Scientist: What is the target, and where does the binder sit?

Colleague: It is a dioxygenase from Neisseriaceae, possibly just one domain. The binder, an antibody Fv, covers a mostly helical patch of acidic and hydrophobic residues. The structures here are models, so every effect on binding is a prediction, not a measurement.

Scientist: The target sequence is MSELTDYFRNEAPGAAAETLDFWLHECSLDEAPTAVEVAEWQAVFAARGGKFLRLAEQCRQWLAEEGA

The starting design, numbered sequentially along each chain, is VH: EVQLVESGGGLVQPGGSLRLSCAASGFTYSGLDMHWVRQAPGKGLEWVAYIGSSGRLISYADSVKGRFTISADTSKNTAYLQMNSLRAEDTAVYYCARGSERSPLYLLYWGQGTLVTVSS VL: DIQMTQSPSSLSASVGDRVTITCRASQSIFNYLAWYQQKPGKAPKLLIYSASTLQSGVPSRFSGSRSGTDFTLTISSLQPEDFATYYCQQVLTPRRTFGQGTKVEIK

Computed backbone of the complex, before any changes:
């Protein structure tokens, strides 16, 4: 269960976007998020709607690429 | 063998500019993610800026946003901090730092620092 | 920004004492916290990552723990070489904020 899911549930769009980009693209090997975690983040962003829909799409794209 | 070396510090008047360099050598993994951290004389550590390995994600502390620009040239294994509109409160030792391949989140490697003095 | 409030600002202790330094995050950062040691005139050195995991080469007298948003660095038996300033840092977000530091003085 991702502790970052609670951060993304509560954080403002700008800070959330910056943090999401970091965890999706700058963490590697021992710190990379799992597909389960990123799917949780996607669901959070989809539920928040509005400005967060772009972040949900980033999660979806990552899951599609990493799922391969 | 792994080494980070800062350069470009010096004395500058308020409103002036300096460009700091951080040369990286001995690393076995690709990318040039880097943090800049500064320390005013007798004070604590202050995180300043971050550039991600692809150069796409860039983040700044509020105190320097709009005045400082972080960049990297992977062909030279060097990160840069362009500092404009310098103020007395920017006086500090500036360190560059980065993580390891296994644990990139945590600042395992640090340079020895370069001193920037902003004084009239 | 996530603020890290570190206490105490300084302390004095004798060789052999148990020393405890505390850091509090302004919001949950889970285990995404590092501890650094800095000796005068030197760059900081990573001691502990993931709140409680010792970096390679760090003596076992150092330990870290978490309770909610409160983090503790403990030196079980202070040695003369432990004279230094200690910093916590949150690494949950790219804006890697530090605590203000705790200076540990021997004697």
């Amino acid at each position: 269960m991702s502790e970052l899911t609670d951060y993304f549930r509560n954080e403002a769009p700008g800070a959330a976007a910056e943090t999401l980009d970091f965890w999706l693209h700058e963490c590697s090997l021992d710190e990379a998020p799992t597909a389960v975690e990123v799917a949780e983040w996607q669901a959070v962003f989809a539920a928040r709607g509005g400005k967060f829909l772009r972040l949900a799409e980033q999660c979806r794209q990552w899951l599609a690429e990493e799922g391969a | 063998e792994v080494q980070l070396v800062e350069s470009g510090g010096g004395l500058v008047q308020p409103g002036g500019s300096l460009r700091l360099s951080c040369a990286a050598s001995g690393f076995t993994y690709s990318g040039l993610d880097m943090h800049w951290v500064r320390q005013a004389p007798g004070k604590g550590l202050e995180w300043v800026a971050y550039i991600g390995s692809s150069g796409r994600l860039i983040s700044y502390a509020d105190s320097v946003k709009g005045r400082f620009t972080i960049s990297a040239d992977t062909s030279k294994n060097t990160a840069y901090l362009q500092m404009n509109s310098l103020r007395a409160e920017d006086t500090a030792v500036y360190y560059c730092a980065r993580g390891s391949e296994r644990s990139p989140l945590y600042l395992l490697y640090w340079g020895q620092g370069t001193l920037v003095t902003v004084s009239s | 920004d996530i603020q890290m409030t570190q206490s105490p600002s300084s302390l004095s202790a004798s060789v052999g004492d148990r020393v405890t330094i505390t850091c509090r995050a302004s919001q949950s950062i889970f285990n995404y916290l590092a501890w650094y040691q800095q000796k005068p005139g030197k760059a900081p050195k990573l001691l502990i990552y993931s709140a409680s995991t010792l970096q390679s080469g760090v003596p076992s007298r150092f330990s870290g723990s978490r309770s909610g948003t409160d983090f503790t660095l403990t030196i079980s038996s202070l040695q003369p070489e432990d004279f230094a300033t200690y910093y916590c840092q949150q690494v949950l977000t790219p804006r890697r904020t530090f605590g203000q530091g705790t200076k540990v003085e021997i004697k």

With that as the baseline, is asparagine in place of heavy-chain Tyr50 a gain, a loss or neutral?

Colleague: A large predicted loss. The tyrosine rests against target Phe22, and the variant has no reliable pose. A small polar amide probably cannot replace that aromatic surface.

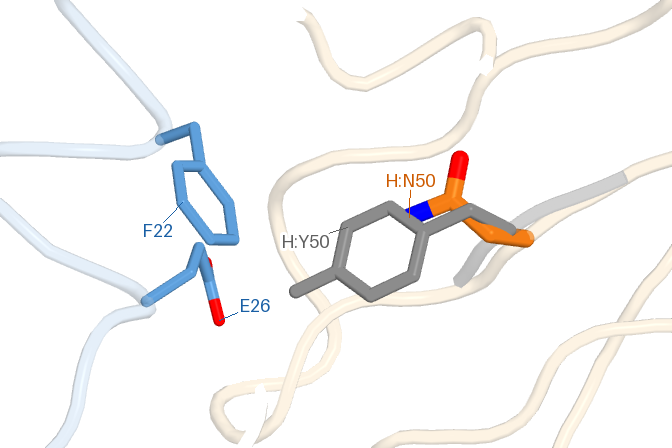
Asparagine replacing heavy-chain Tyr50 near target Phe22 and Glu26, with the old side chain gray, the new orange and the target blue. These views use one predicted model apiece and draw its polar contacts as dashes; a bond that most other predictions lack is treated as absent in the text.

Scientist: How would you classify binding with tyrosine in place of heavy-chain Ser103 and isoleucine in place of light-chain Pro94?

Colleague: Decreased, in the prediction. Position 103 only grazes target Glu31 either way. The proline fits against target Glu18, Thr19 and Phe22, while isoleucine keeps only Phe22. Despite new contacts elsewhere, heavy-chain Tyr50 also loses Phe22, so thinner packing may be responsible.

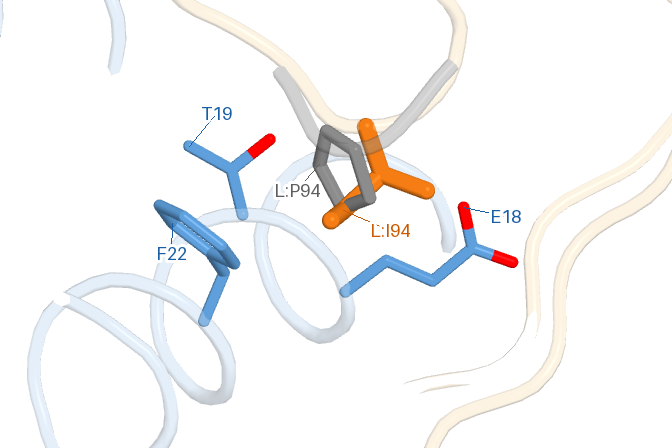
Isoleucine replacing light-chain Pro94 beside target Glu18, Thr19 and Phe22.

Scientist: What happens with arginine in place of light-chain Phe30?

Colleague: Binding probably deteriorates. The ring lies against target Glu3, and the arginine variant has no dependable pose. A complementary charge apparently does not make up for the ring.

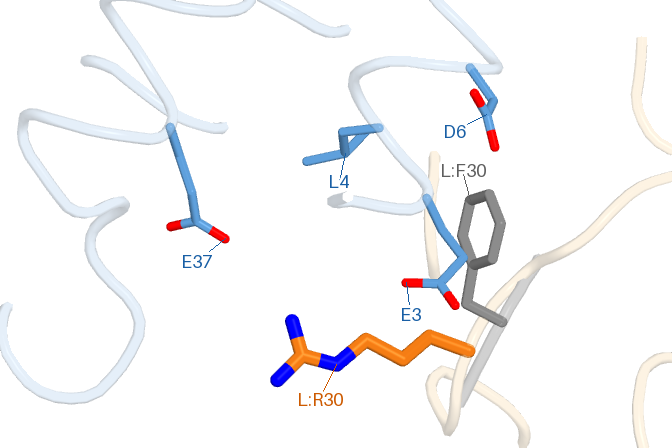
Arginine replacing light-chain Phe30 near target Glu3, Leu4 and Asp6.

Scientist: Should methionine in place of light-chain Leu92 be avoided?

Colleague: No, it boosts predicted binding and joins the baseline. It keeps leucine's packing on target Leu4 and the backbone hydrogen bond to Trp23, and also reaches Tyr7. The longer, flexible side chain seems to fill this hydrophobic patch better.

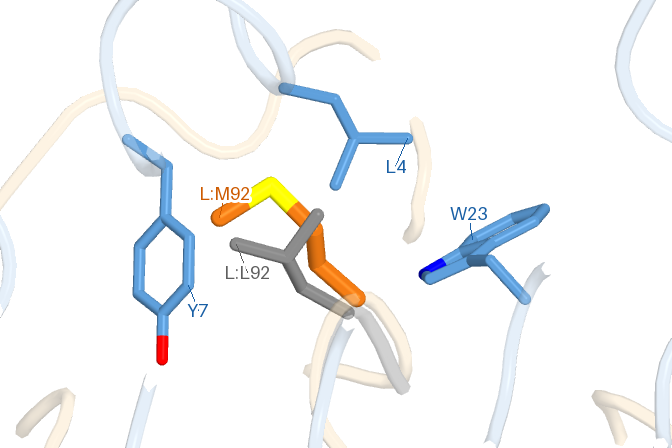
Methionine replacing light-chain Leu92 among target Leu4, Tyr7 and Trp23.

Scientist: How would you label phenylalanine in place of heavy-chain Leu105 with proline in place of light-chain Phe30?

Colleague: A large computed loss. Phenylalanine keeps leucine's contacts with target Phe22, Trp23 and Glu31 and adds Cys27, while proline still meets Glu3. The contacts don't explain the drop.

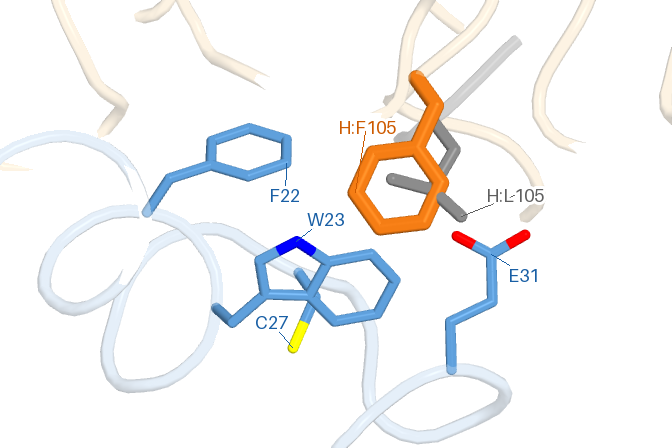
Phenylalanine replacing heavy-chain Leu105 beside target Phe22, Trp23, Cys27 and Glu31.

Scientist: Is binding increased, decreased or unchanged by methionine in place of heavy-chain Ile58 and lysine in place of light-chain Thr93?

Colleague: Sharply decreased, by prediction. The isoleucine only brushes target Glu18, and the threonine sits against Tyr7. A long, charged lysine may fit poorly there, but without a trustworthy pose the cause is uncertain.

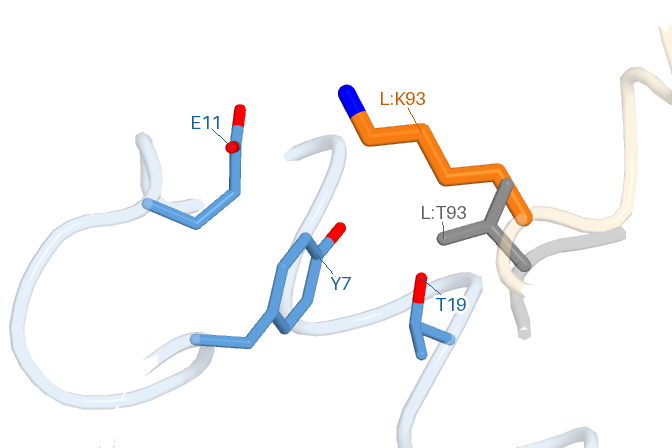
Lysine replacing light-chain Thr93 near target Tyr7, Glu11 and Thr19.

Scientist: What if the binder carries glutamate in place of heavy-chain Gly52 and tyrosine in place of light-chain Phe30?

Colleague: Binding probably deteriorates badly. The glycine lies just beside target Glu26, the phenylalanine lies on Glu3, and the variant has no clear pose. Repulsion between glutamates is plausible, though this pair cannot establish it.

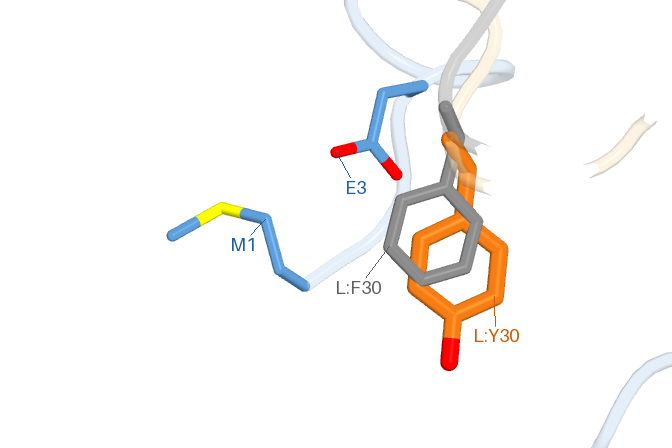
Tyrosine replacing light-chain Phe30 near target Met1 and Glu3.

Scientist: Should we avoid threonine in place of heavy-chain Pro104 together with tyrosine in place of light-chain Phe30?

Colleague: No, predicted binding rises, and both enter the baseline. Proline touches target Cys27, whereas threonine hydrogen-bonds to Glu31 through backbone and side chain, which proline cannot do. Tyrosine keeps the Glu3 contact, and heavy-chain Ser54 and Leu57 now engage target Glu26. Tyrosine's acceptability here casts suspicion on the glutamate in the previous variant.

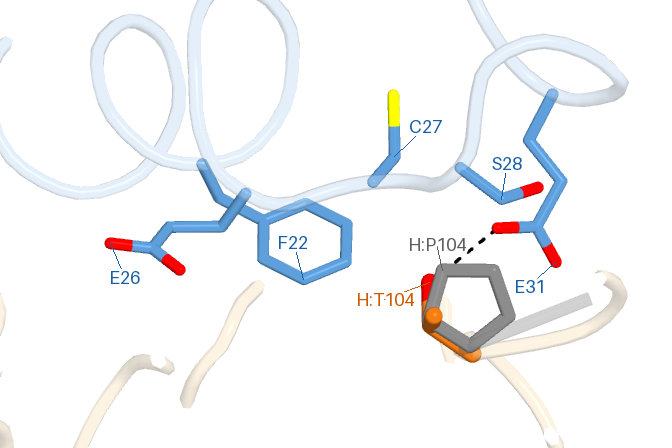
Threonine replacing heavy-chain Pro104 near target Cys27, Ser28 and Glu31.

Scientist: Gain, loss or neutral for lysine in place of light-chain Ser28 and glycine in place of light-chain Tyr32?

Colleague: A large modeled loss. Serine's hydrogen bond to target Glu3 disappears, with lysine merely skimming Asp6, and glycine gives up tyrosine's packing on Trp23. New polar contacts elsewhere evidently don't compensate.

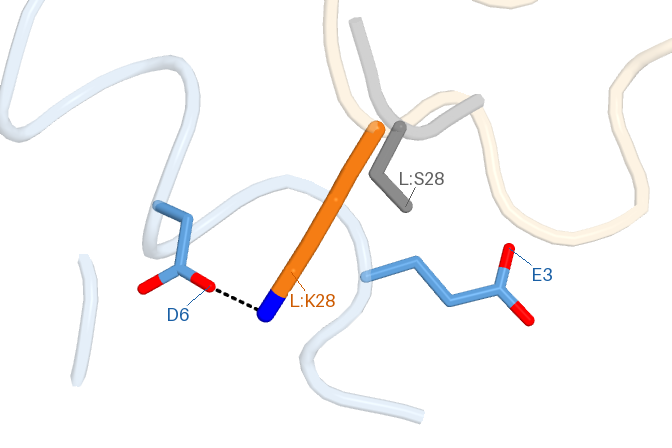
Lysine replacing light-chain Ser28 near target Glu3 and Asp6.

Scientist: How do you classify tryptophan in place of light-chain Tyr32?

Colleague: Predicted binding is essentially unchanged, so tyrosine stays. The larger ring retains target Trp23 and adds Met1 and Leu4, to no clear benefit. Either aromatic seems sufficient.

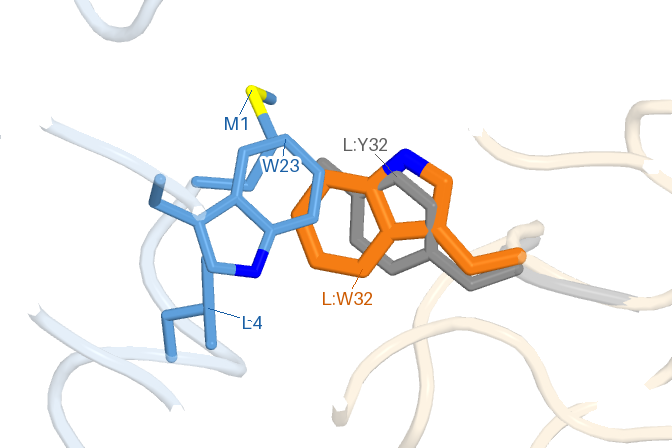
Tryptophan replacing light-chain Tyr32 beside target Met1, Leu4 and Trp23.

Scientist: What happens when proline returns in place of heavy-chain Thr104?

Colleague: Binding probably weakens. Threonine's hydrogen bonds to target Glu31 give way to glancing contacts, although heavy-chain Ser103 picks up a bond to that glutamate. Heavy-chain Ser54 and Leu57 also let go of target Glu26. Since light-chain Tyr30 remains, this isolates a benefit from threonine.

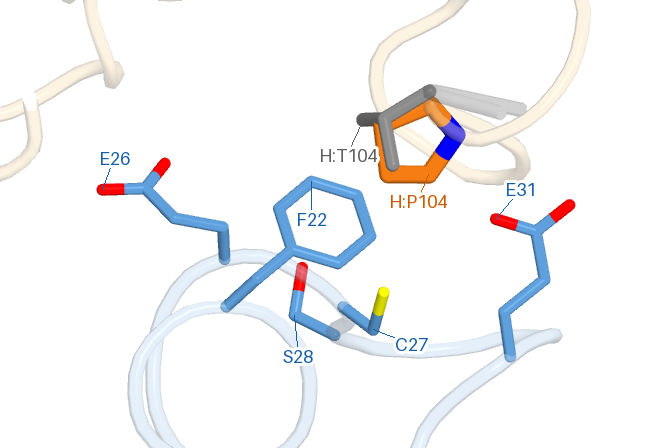
Proline replacing heavy-chain Thr104 near target Glu26, Cys27, Ser28 and Glu31.

Scientist: Should serine in place of heavy-chain Gly52 with asparagine in place of heavy-chain Leu105 be avoided?

Colleague: Yes, predicted binding drops steeply. The new serine hydrogen-bonds to target Glu26, but neighboring Ser53 loses its own bonds there. Asparagine keeps target Phe22 while losing Trp23 and Glu31. Either mutation could be responsible, and new salt bridges from heavy-chain Arg56 don't rescue the pair.

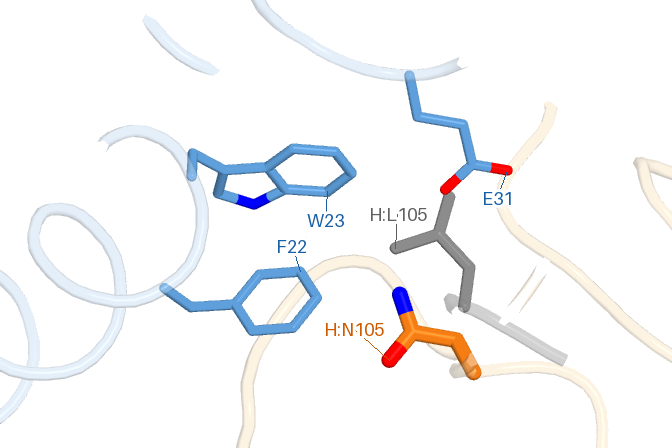
Asparagine replacing heavy-chain Leu105 near target Phe22, Trp23 and Glu31.

Scientist: What label fits lysine in place of heavy-chain Ser53 with tryptophan in place of light-chain Tyr30?

Colleague: A predicted gain, and both join the baseline. Lysine keeps the backbone bond to target Glu26, trades serine's side-chain bond for packing, and hydrogen-bonds to the Cys27 backbone. Heavy-chain Ser54 adds a backbone bond to target Glu26, and tryptophan still covers Glu3. Lysine's reach and charge may suit this acidic area, but neither mutation earns sole credit.

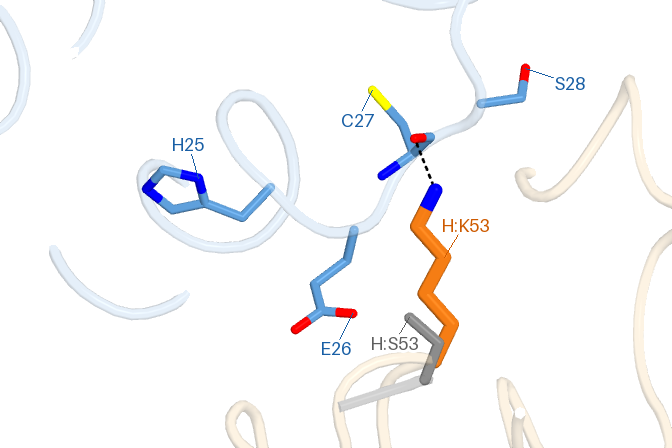
Lysine replacing heavy-chain Ser53 beside target Glu26 and Cys27.

Scientist: Does histidine in place of heavy-chain Tyr50 increase binding, decrease it or leave it unchanged?

Colleague: The prediction is a decrease. Both rings touch target Phe22, so contacts alone don't explain it. As with asparagine, a smaller, more polar side chain may cover Phe22 less well.

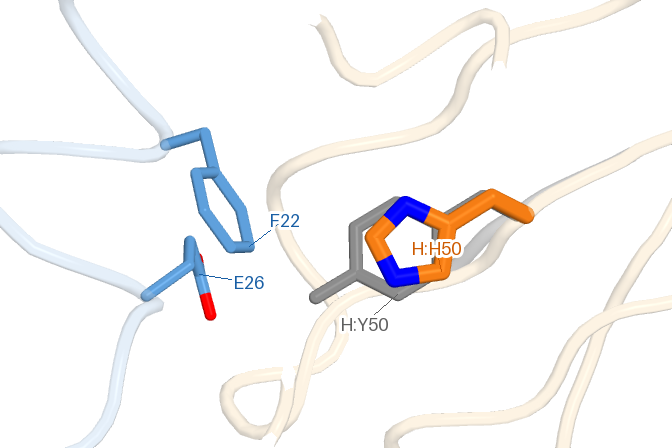
Histidine replacing heavy-chain Tyr50 near target Phe22 and Glu26.

Scientist: What happens with leucine in place of heavy-chain Gly52 and valine in place of light-chain Thr93?

Colleague: Binding probably falls a long way. Leucine presses on target Phe22 and Glu26, and valine adds Thr19 to the Tyr7 contact. Yet, amid other shifts, heavy-chain Lys53, Leu57 and Leu105 lose contacts with target Cys27, Glu26 and Glu31, respectively. Bulk at position 52 may displace its neighbors.

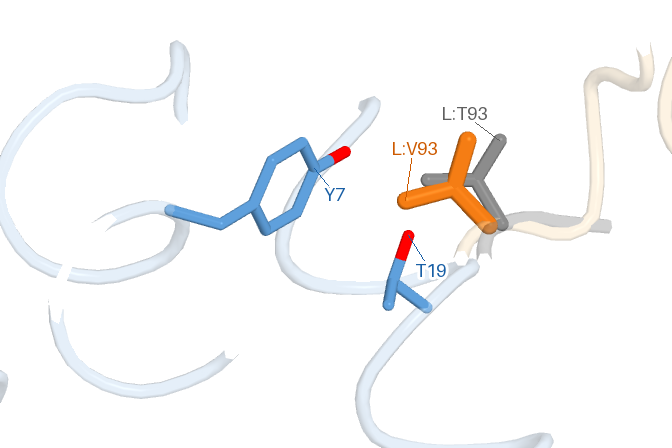
Valine replacing light-chain Thr93 beside target Tyr7 and Thr19.

Scientist: Should we avoid arginine in place of heavy-chain Gly52 with lysine in place of heavy-chain Arg102?

Colleague: Yes, expected binding drops heavily, and no convincing pose emerges. Arg102 forms a salt bridge with target Asp30 and a backbone bond to Ser28. Lysine may not reproduce that geometry, or arginine may crowd the glycine's space beside target Glu26.

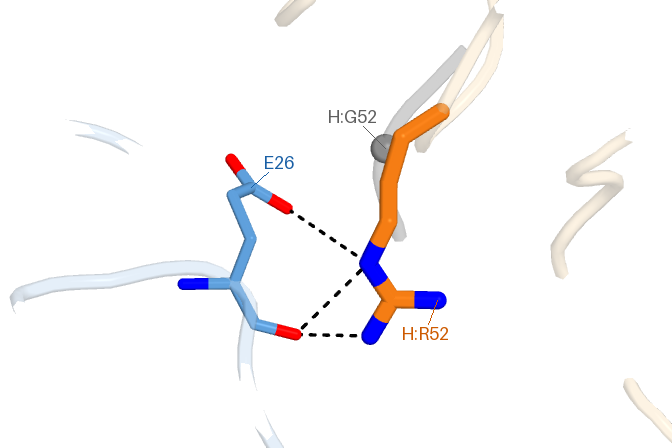
Arginine replacing heavy-chain Gly52 near target Glu26.

Scientist: Is arginine in place of heavy-chain Lys53 with alanine in place of heavy-chain Leu105 a gain, a loss or neutral?

Colleague: A large predicted loss. Arginine still hydrogen-bonds to target Glu26 and Cys27, though without lysine's packing. Alanine keeps the backbone bond to target Glu31 but loses all of leucine's packing, including Phe22 and Trp23. That hydrophobic gap is the likelier cause, though it isn't isolated.

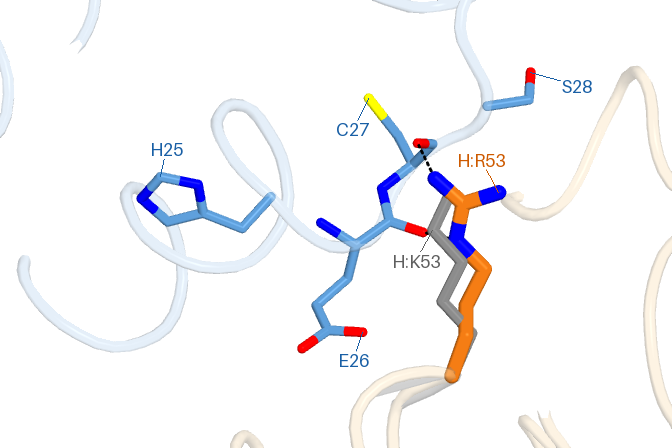
Arginine replacing heavy-chain Lys53 beside target Glu26 and Cys27.

Scientist: Which design is best overall?

Colleague: The one carrying heavy-chain Lys53 and Thr104 with light-chain Trp30 and Met92. It has a confidently modeled interface and is predicted to bind far better than the start.

Its sequence is VH: EVQLVESGGGLVQPGGSLRLSCAASGFTYSGLDMHWVRQAPGKGLEWVAYIGKSGRLISYADSVKGRFTISADTSKNTAYLQMNSLRAEDTAVYYCARGSERSTLYLLYWGQGTLVTVSS VL: DIQMTQSPSSLSASVGDRVTITCRASQSIWNYLAWYQQKPGKAPKLLIYSASTLQSGVPSRFSGSRSGTDFTLTISSLQPEDFATYYCQQVMTPRRTFGQGTKVEIK

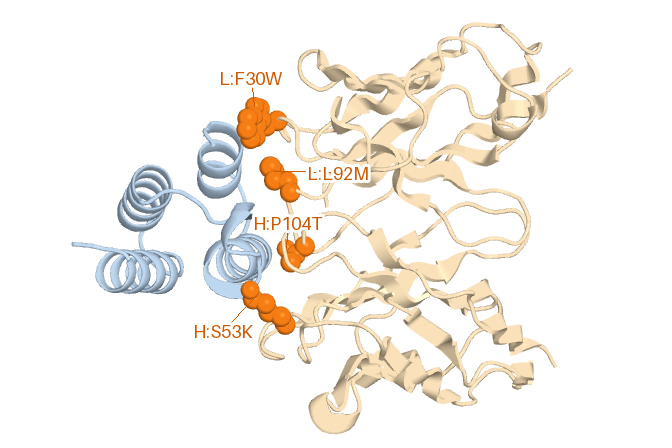
The final complex, with the target pale blue, the binder pale orange and side chains that differ from the start as orange spheres.

Scientist: So what does this target want from a binder?

Colleague: The predictions favor hydrophobic cover for target Phe22 and Trp23, from heavy-chain Tyr50 and Leu105, light-chain Pro94 and an aromatic at light-chain 32. Light-chain Met92 suits target Leu4 and Tyr7, Thr93 also rests on Tyr7, and an aromatic at light-chain 30 suits target Glu3.

Around that core, they favor well-placed polar partners: heavy-chain Lys53 and Ser54 at target Glu26, heavy-chain Arg102 at Asp30, heavy-chain Thr104 at Glu31, and light-chain Ser28 at Glu3.

They disfavor smaller, more polar residues at heavy-chain 50, proline at heavy-chain 104 and arginine at light-chain 30. Every replacement of heavy-chain Gly52 or Leu105 also fares badly, though always alongside another mutation. Extra contacts or positive charge alone do not ensure better predicted binding.